Student: Here is a 76-residue minibinder, our starting design: GSSDAAEAAADKFYFLLSRLVDRLGRALKARSLSKRTLYMMLEQQAKHATTPEMKEAMREVIEIVNRVLARQEAAQ

Its target is a DUF433 domain-containing protein from a Verrucomicrobiota bacterium: MQVVEPITHIRRDERGVAWIDDSNTKVIEVAMDHVAYGWNAQEIHAAHPHLSLGAIHAALSYYHDHKVQLDEQMERQLENYRKLRAEAPGQLKRESLEKRLGAK

The two are predicted to dock like this:
């Protein structure tokens, strides 16, 4: 009989969002880099230097095991962004940036 | 054409920048990342800023991050 080792590094919160360790980084954020830029784990690590390569590989494994769900979520996020962008094309409003970054 | 490619690149740039802002906001609130790490994340996105407008967007985000970090350092 084989023992199934649990997937390490990946934690789901109460809303079902998948997070990487205690890093304050979501799996979908790593997956977006992978999908949008075609990056491998080393290239992702350059953009997420606080994550170990093991954590990045776990996130990519999780993404591919949940690909339909996460691709749908990315598409919804892109659609929402495009709707908001139609009101202010090509720019992020300064006041919104300040609020989101905690300056106000 | 090349106009369509530029629009697609801009769409991708601003979408991913918006996602980075949310990541940075969470990291700044939690104080979970070093200044070095935050700037590396910003620098990686800045590599994709190919127009003056995109570069201005990067400058705005970096400026705000710097203000938050200075406030946090002054409070220590």
């Amino acid at each position: 009989m084989q023992v199934v080792e649990p997937i390490t590094h990946i934690r789901r919160d109460e809303r079902g969002v998948a997070w990487i360790d205690d890093s304050n980084t979501k799996v979908i954020e790593v997956a977006m880099d992978h999908v949008a830029y075609g990056w491998n784990a080393q290239e992702i690590h350059a953009a997420h230097p606080h994550l170990s390569l093991g954590a990045i590989h776990a996130a990519l494994s999780y993404y591919h095991d949940h690909k339909v769900q996460l691709d749908e979520q990315m598409e919804r996020q892109l659609e929402n962004y495009r709707k908001l962008r139609a009101e202010a094309p090509g720019q992020l409003k300064r006041e919104s940036l300040e609020k989101r970054l905690g300056a106000k | 054409g090349s106009s369509d490619a530029a629009e697609a690149a801009a769409d991708k740039f601003y979408f991913l920048l918006s996602r980075l802002v949310d990541r940075l906001g969470r990291a700044l609130k939690a104080r979970s990342l070093s200044k070095r790490t935050l700037y590396m994340m910003l620098e990686q996105q800045a590599k994709h800023a190919t127009t003056p407008e995109m570069k201005e967007a990067m400058r705005e985000v970096i400026e705000i991050v710097n203000r938050v970090l200075a406030r946090q350092e002054a409070a220590q």

How does the binder sit?

Tutor: Helix 1 supplies most contacts, with F15 nestled among target M32, Q77, L78 and Y81. Helix 2 lies along target Y37, W39 and P49, and helix 3 meets the target from R94 to A103. All structures and outcomes here are predicted, not measured.

Student: The first trial changes the binder by Y14->M, M41->A and V61->G, one in each helix. The old residues respectively touch target Y81, skim the area around target A47, and touch target L97.

Tutor: It ranks lower than the parent, meaning the best design so far, and is dropped. M14 shifts to target L92, while A41 and G61 hardly reach the target. Lost packing or a glycine-loosened helix could be responsible.

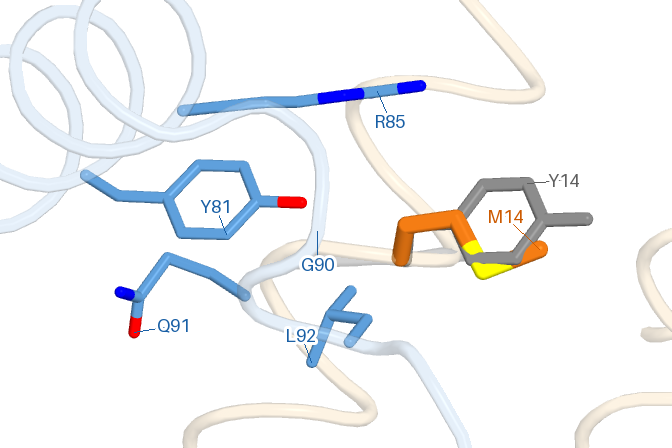
Y14->M near target Y81 and L92, with the old side chain gray, the new one orange and target residues blue. Here and below, any dashes link polar atoms that lie close in one sampled model; a bond that most other predictions lack is treated as absent in the text.

Student: What about S32->F, in a loop grazing target N24?

Tutor: The ranking hardly moves, so the parent stays. The ring rests against target S23 and N24, polar residues that probably offer it little.

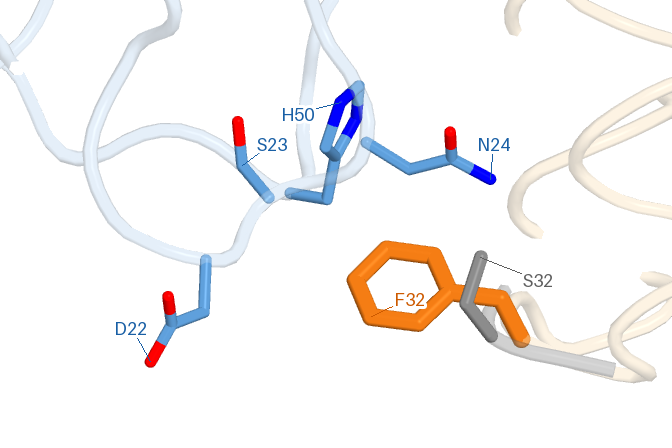
S32->F beside target S23 and N24.

Student: And L16->R? This helix 1 leucine touches target A36 and Y37.

Tutor: Predicted binding is about the same. Arginine forms a salt bridge with target D33 and lies against Y37 and W39, but packing lost elsewhere may offset that.

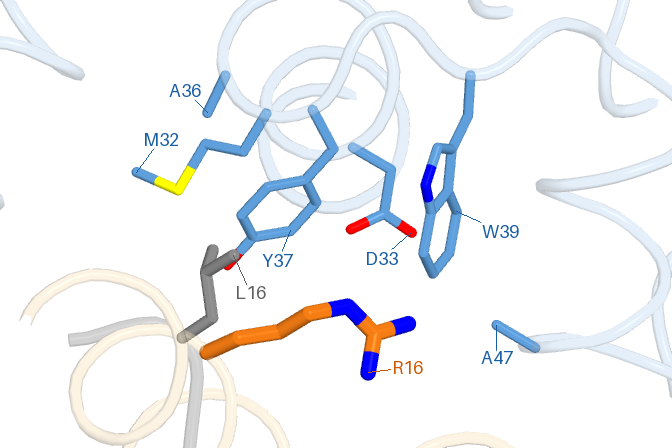
L16->R with target D33, Y37 and W39.

Student: Next come A27->V, V68->L and R71->K. A27 grazes target N24; on helix 3, V68 touches target A103 and R71 hydrogen-bonds to its backbone.

Tutor: This ranks about level. V27 meets target N24 and L68 spreads across target L101 to A103, while K71 loses the hydrogen bond. Gains and losses may cancel.

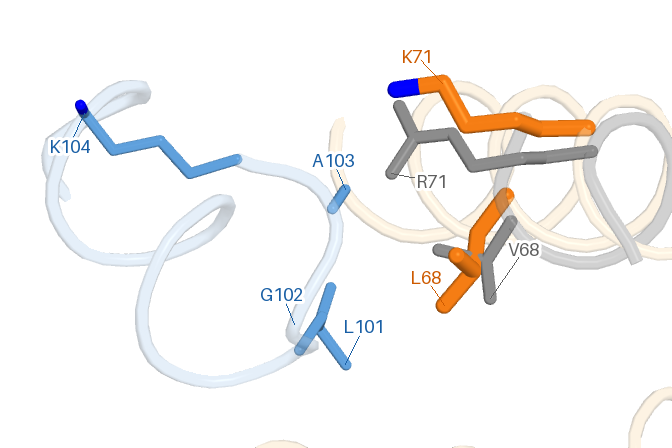
V68->L and R71->K near target L101, G102 and A103.

Student: How about S2->G, S3->N and T37->V? The serines have no lasting contacts, while T37, on helix 2, touches target P49 and H50.

Tutor: The modelled interface is no better or worse. Valine, similar to threonine in shape, keeps those contacts, and the other positions remain unengaged. The starting design is still the parent.

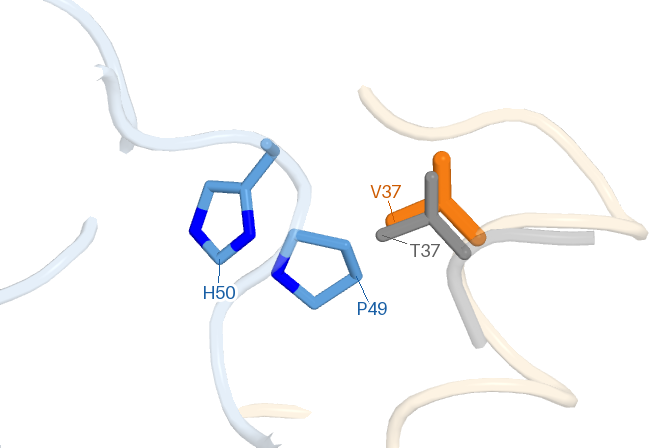
T37->V against target P49 and H50.

Student: Then R26->E, Q45->H and H48->Q? R26 contacts target N24 and pairs with E29, close to the target's K26. On helix 2, Q45 grazes target Y37 and binder H48 rests against it.

Tutor: The modelled interface improves, and this becomes the parent. E26 nearly leaves the target, H45 settles against target Y37, and Q48 touches both Y37 and W39. Relief of repulsion from target K26 may help, as may better packing on those aromatic rings, but no replacement is isolated.

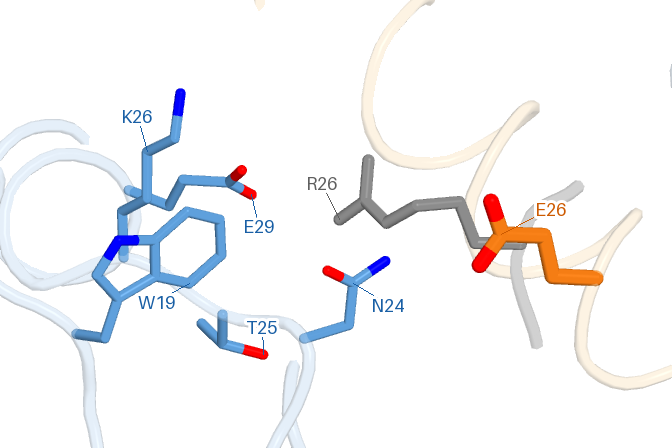
R26->E near target N24, K26 and E29.

Student: What does R71->L do? The arginine now hydrogen-bonds to the backbone of target G102 and A103.

Tutor: It leaves predicted stability essentially unchanged and is not kept. Leucine makes no lasting contact, suggesting those bonds are dispensable.

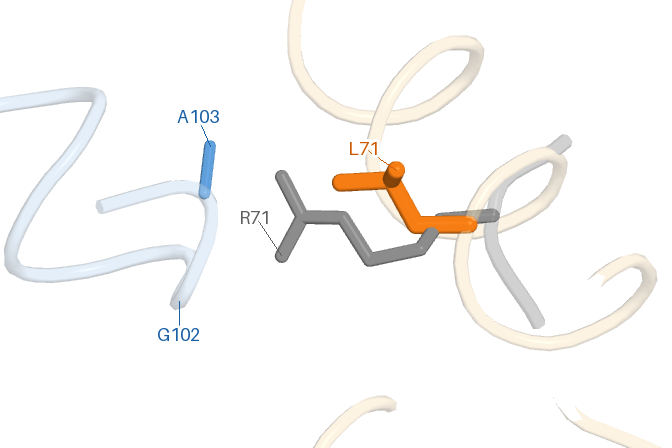
R71->L near target G102 and A103.

Student: Consider K12->R, F15->Y and E63->L. K12 touches target A36 and L78, F15 occupies its original patch, and E63 pairs with target R94.

Tutor: The result is roughly a tie, so none is kept. R12 and Y15 preserve the packing, and Y15 adds a hydrogen bond to target Q77. L63 loses the salt bridge, but binder E60 picks up target R94, perhaps compensating.

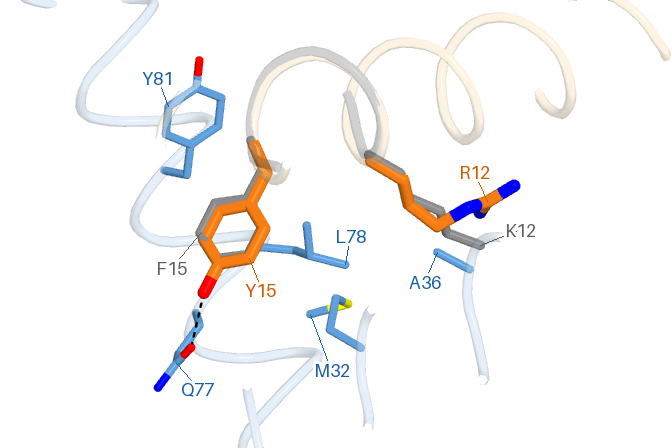
F15->Y and K12->R among target A36, Q77, L78 and Y81.

Student: And D11->P, L16->F and T37->K? D11 pairs with target R82 and R85, L16 touches target M32 and Y37, and T37 touches target P49.

Tutor: Together they are predicted to destabilize the complex. F16 keeps its neighbours and adds target A36, but K37 disengages and P11 loses both salt bridges. That loss, or proline distorting helix 1, is a plausible cause.

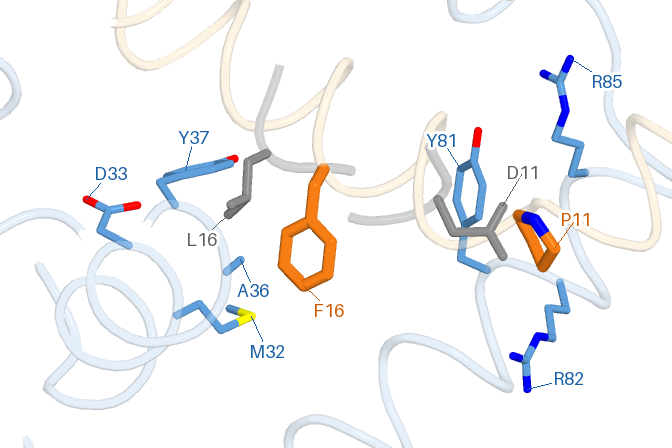
L16->F and D11->P with target M32, Y37, R82 and R85.

Student: What about K12->Q alone, where lysine lies against target A36 and L78?

Tutor: It is predicted to strengthen binding and is carried forward. Glutamine only brushes target L78, but binder R19 gains a salt bridge to target D33 and a hydrogen bond to the backbone of target E29. Binder L24 also meets target L101, so the benefit seems indirect.

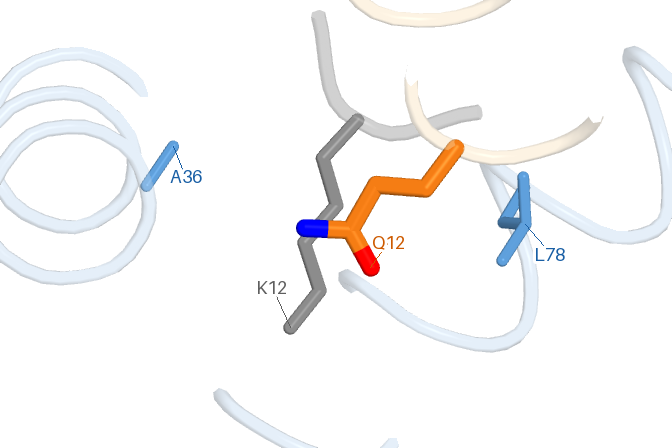
K12->Q near target A36 and L78.

Student: And Q44->M, on helix 2 against target W39?

Tutor: The ranking holds steady, and the parent stays. Methionine touches target Y37 as well, apparently for little gain.

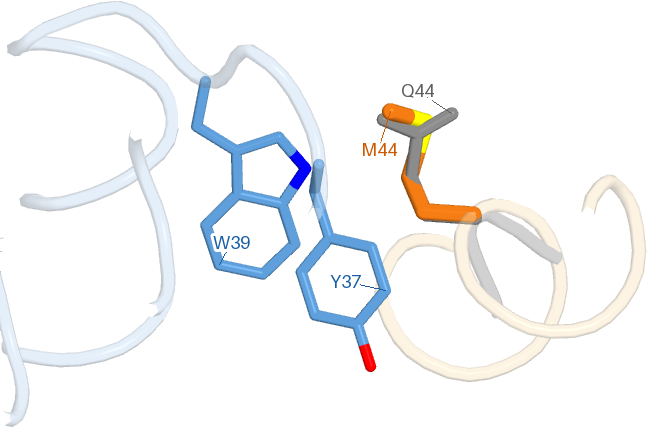
Q44->M beside target Y37 and W39.

Student: Next are L16->Q, E63->V and V68->R. L16 touches target A36, E63 pairs with target R94, and V68 touches target A103.

Tutor: The modelled interface deteriorates sharply. Q16 meets target A36 and Y37, V63 loses the salt bridge, and R68 hydrogen-bonds to the backbone of target L101 and G102. Putting polar groups into hydrophobic contacts may be costly, though position 16 tolerates arginine in an earlier trial, perhaps because it reaches target D33.

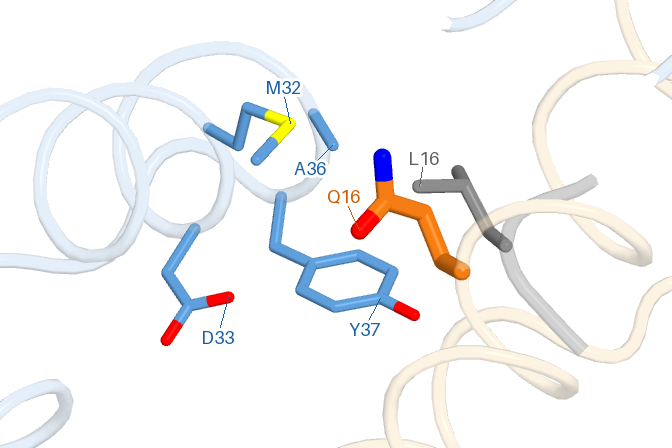
L16->Q near target A36 and Y37.

Student: How does T37->Q fare? Threonine now touches target A46.

Tutor: Predicted binding scarcely changes, and the replacement is not kept. Glutamine meets target P49, while binder M40 and M41 engage target A46. Helix 2 seems to settle into a different but equally suitable arrangement.

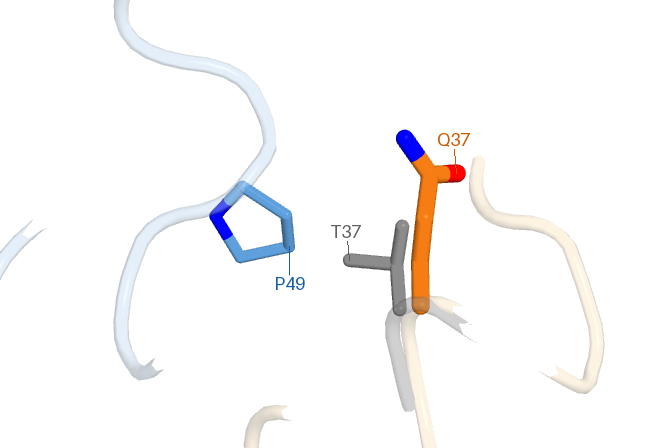
T37->Q near target P49, with the old binder laid onto the new pose.

Student: Then R19->E? This helix 1 arginine pairs with target E29 and D33 and lies against M32.

Tutor: It is predicted to weaken binding. Glutamate keeps none of those contacts, probably because the acidic patch repels it.

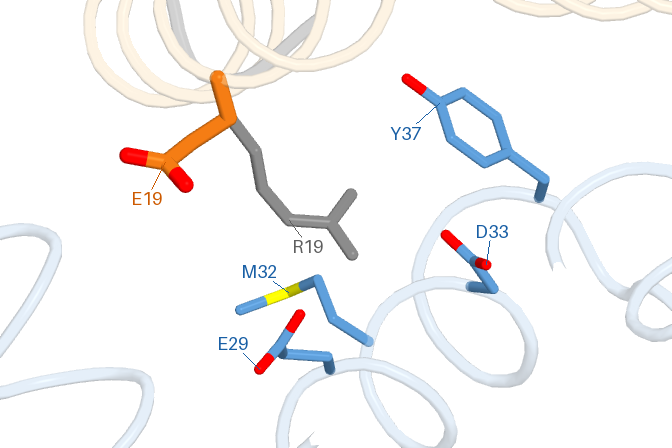
R19->E near target E29, M32 and D33.

Student: What of L16->V, Q48->N and E63->R? L16 rests on target A36 and E63 pairs with target R94; Q48 touches target Y37 and hydrogen-bonds to the backbone of target A36.

Tutor: This ranks far lower, so the parent stays. V16 trades target A36 for Y37, the shorter N48 loses the hydrogen bond, and R63 no longer pairs with target R94. Reduced reach and charge reversal may both contribute.

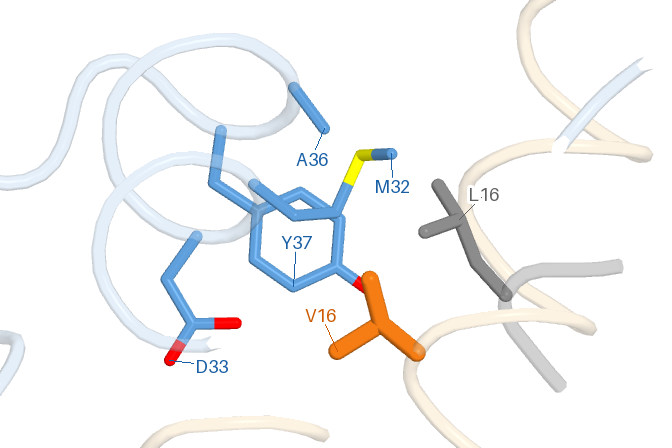
L16->V near target A36 and Y37.

Student: And D11->Q, Y14->D and E63->N? D11 pairs with target R82 and R85, Y14 lies against target Y81, R85 and L92, and E63 pairs with target R94.

Tutor: The design ranks lower. D14 gains a salt bridge to target R85, but Q11 and N63 lose theirs. The new pair probably cannot repay those losses and the missing ring.

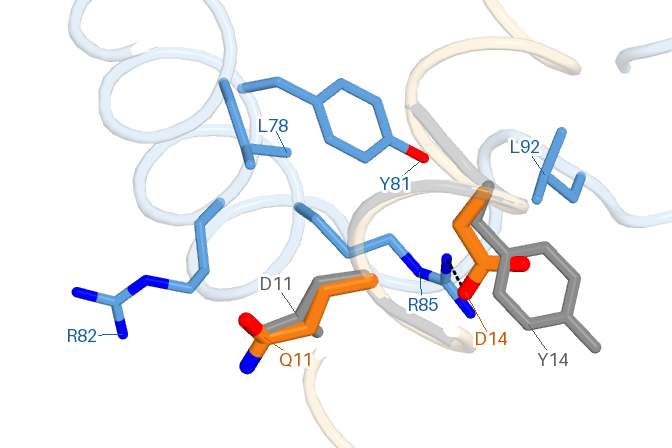
Y14->D and D11->Q with target Y81, R82, R85 and L92.

Student: What about S18->D, K29->R and A57->T? S18, on helix 1, hydrogen-bonds to target R100; the others have no lasting contacts.

Tutor: They are predicted to stabilize the complex and are kept. D18 forms a salt bridge with target R100 and touches Y81, while R29 stays unengaged and T57 grazes target L92. The new charge pair is a plausible contributor, though it is not tested alone.

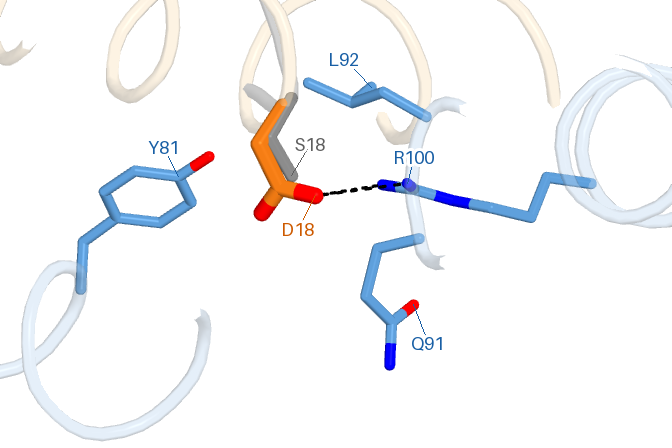
S18->D with target Y81 and R100.

Student: Which design is best overall?

Tutor: This one, which ranks far higher than the start. It carries K12->Q, S18->D, R26->E, K29->R, Q45->H, H48->Q and A57->T: GSSDAAEAAADQFYFLLDRLVDRLGEALRARSLSKRTLYMMLEQHAKQATTPEMKETMREVIEIVNRVLARQEAAQ

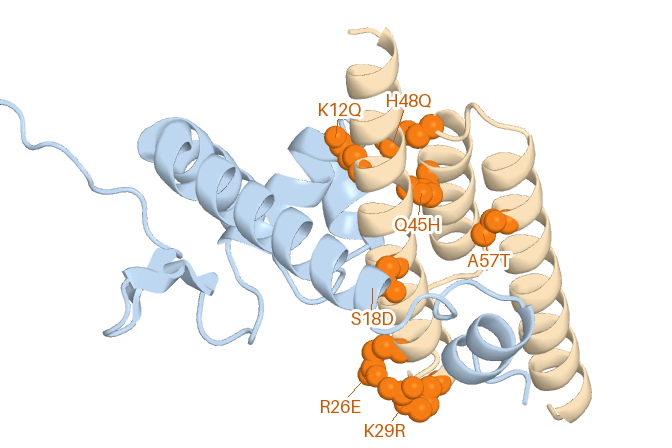
The final complex, with the target pale blue, the binder pale orange and changed side chains as orange spheres.

Student: What does this target want from a binder?

Tutor: The predictions favor complementary charges along helix 1: acidic D11 facing target R82 and R85, binder D18 and D22 facing target R100, and basic R19 facing target E29 and D33. They favor aromatic Y14 and F15 around target Y81, leucine at 16 against target A36, and hydrophobic V21 and I64 against target L97 and L101. Binder H45 and Q48 appear to suit the target's Y37 and A36 backbone, as does an acid near target R94.

The predictions argue against an acid at binder position 19. Less certainly, since these replacements come in groups, they disfavor proline at 11, glycine at 61, glutamine or valine at 16, and losing the acid at 11 or the ring at 14.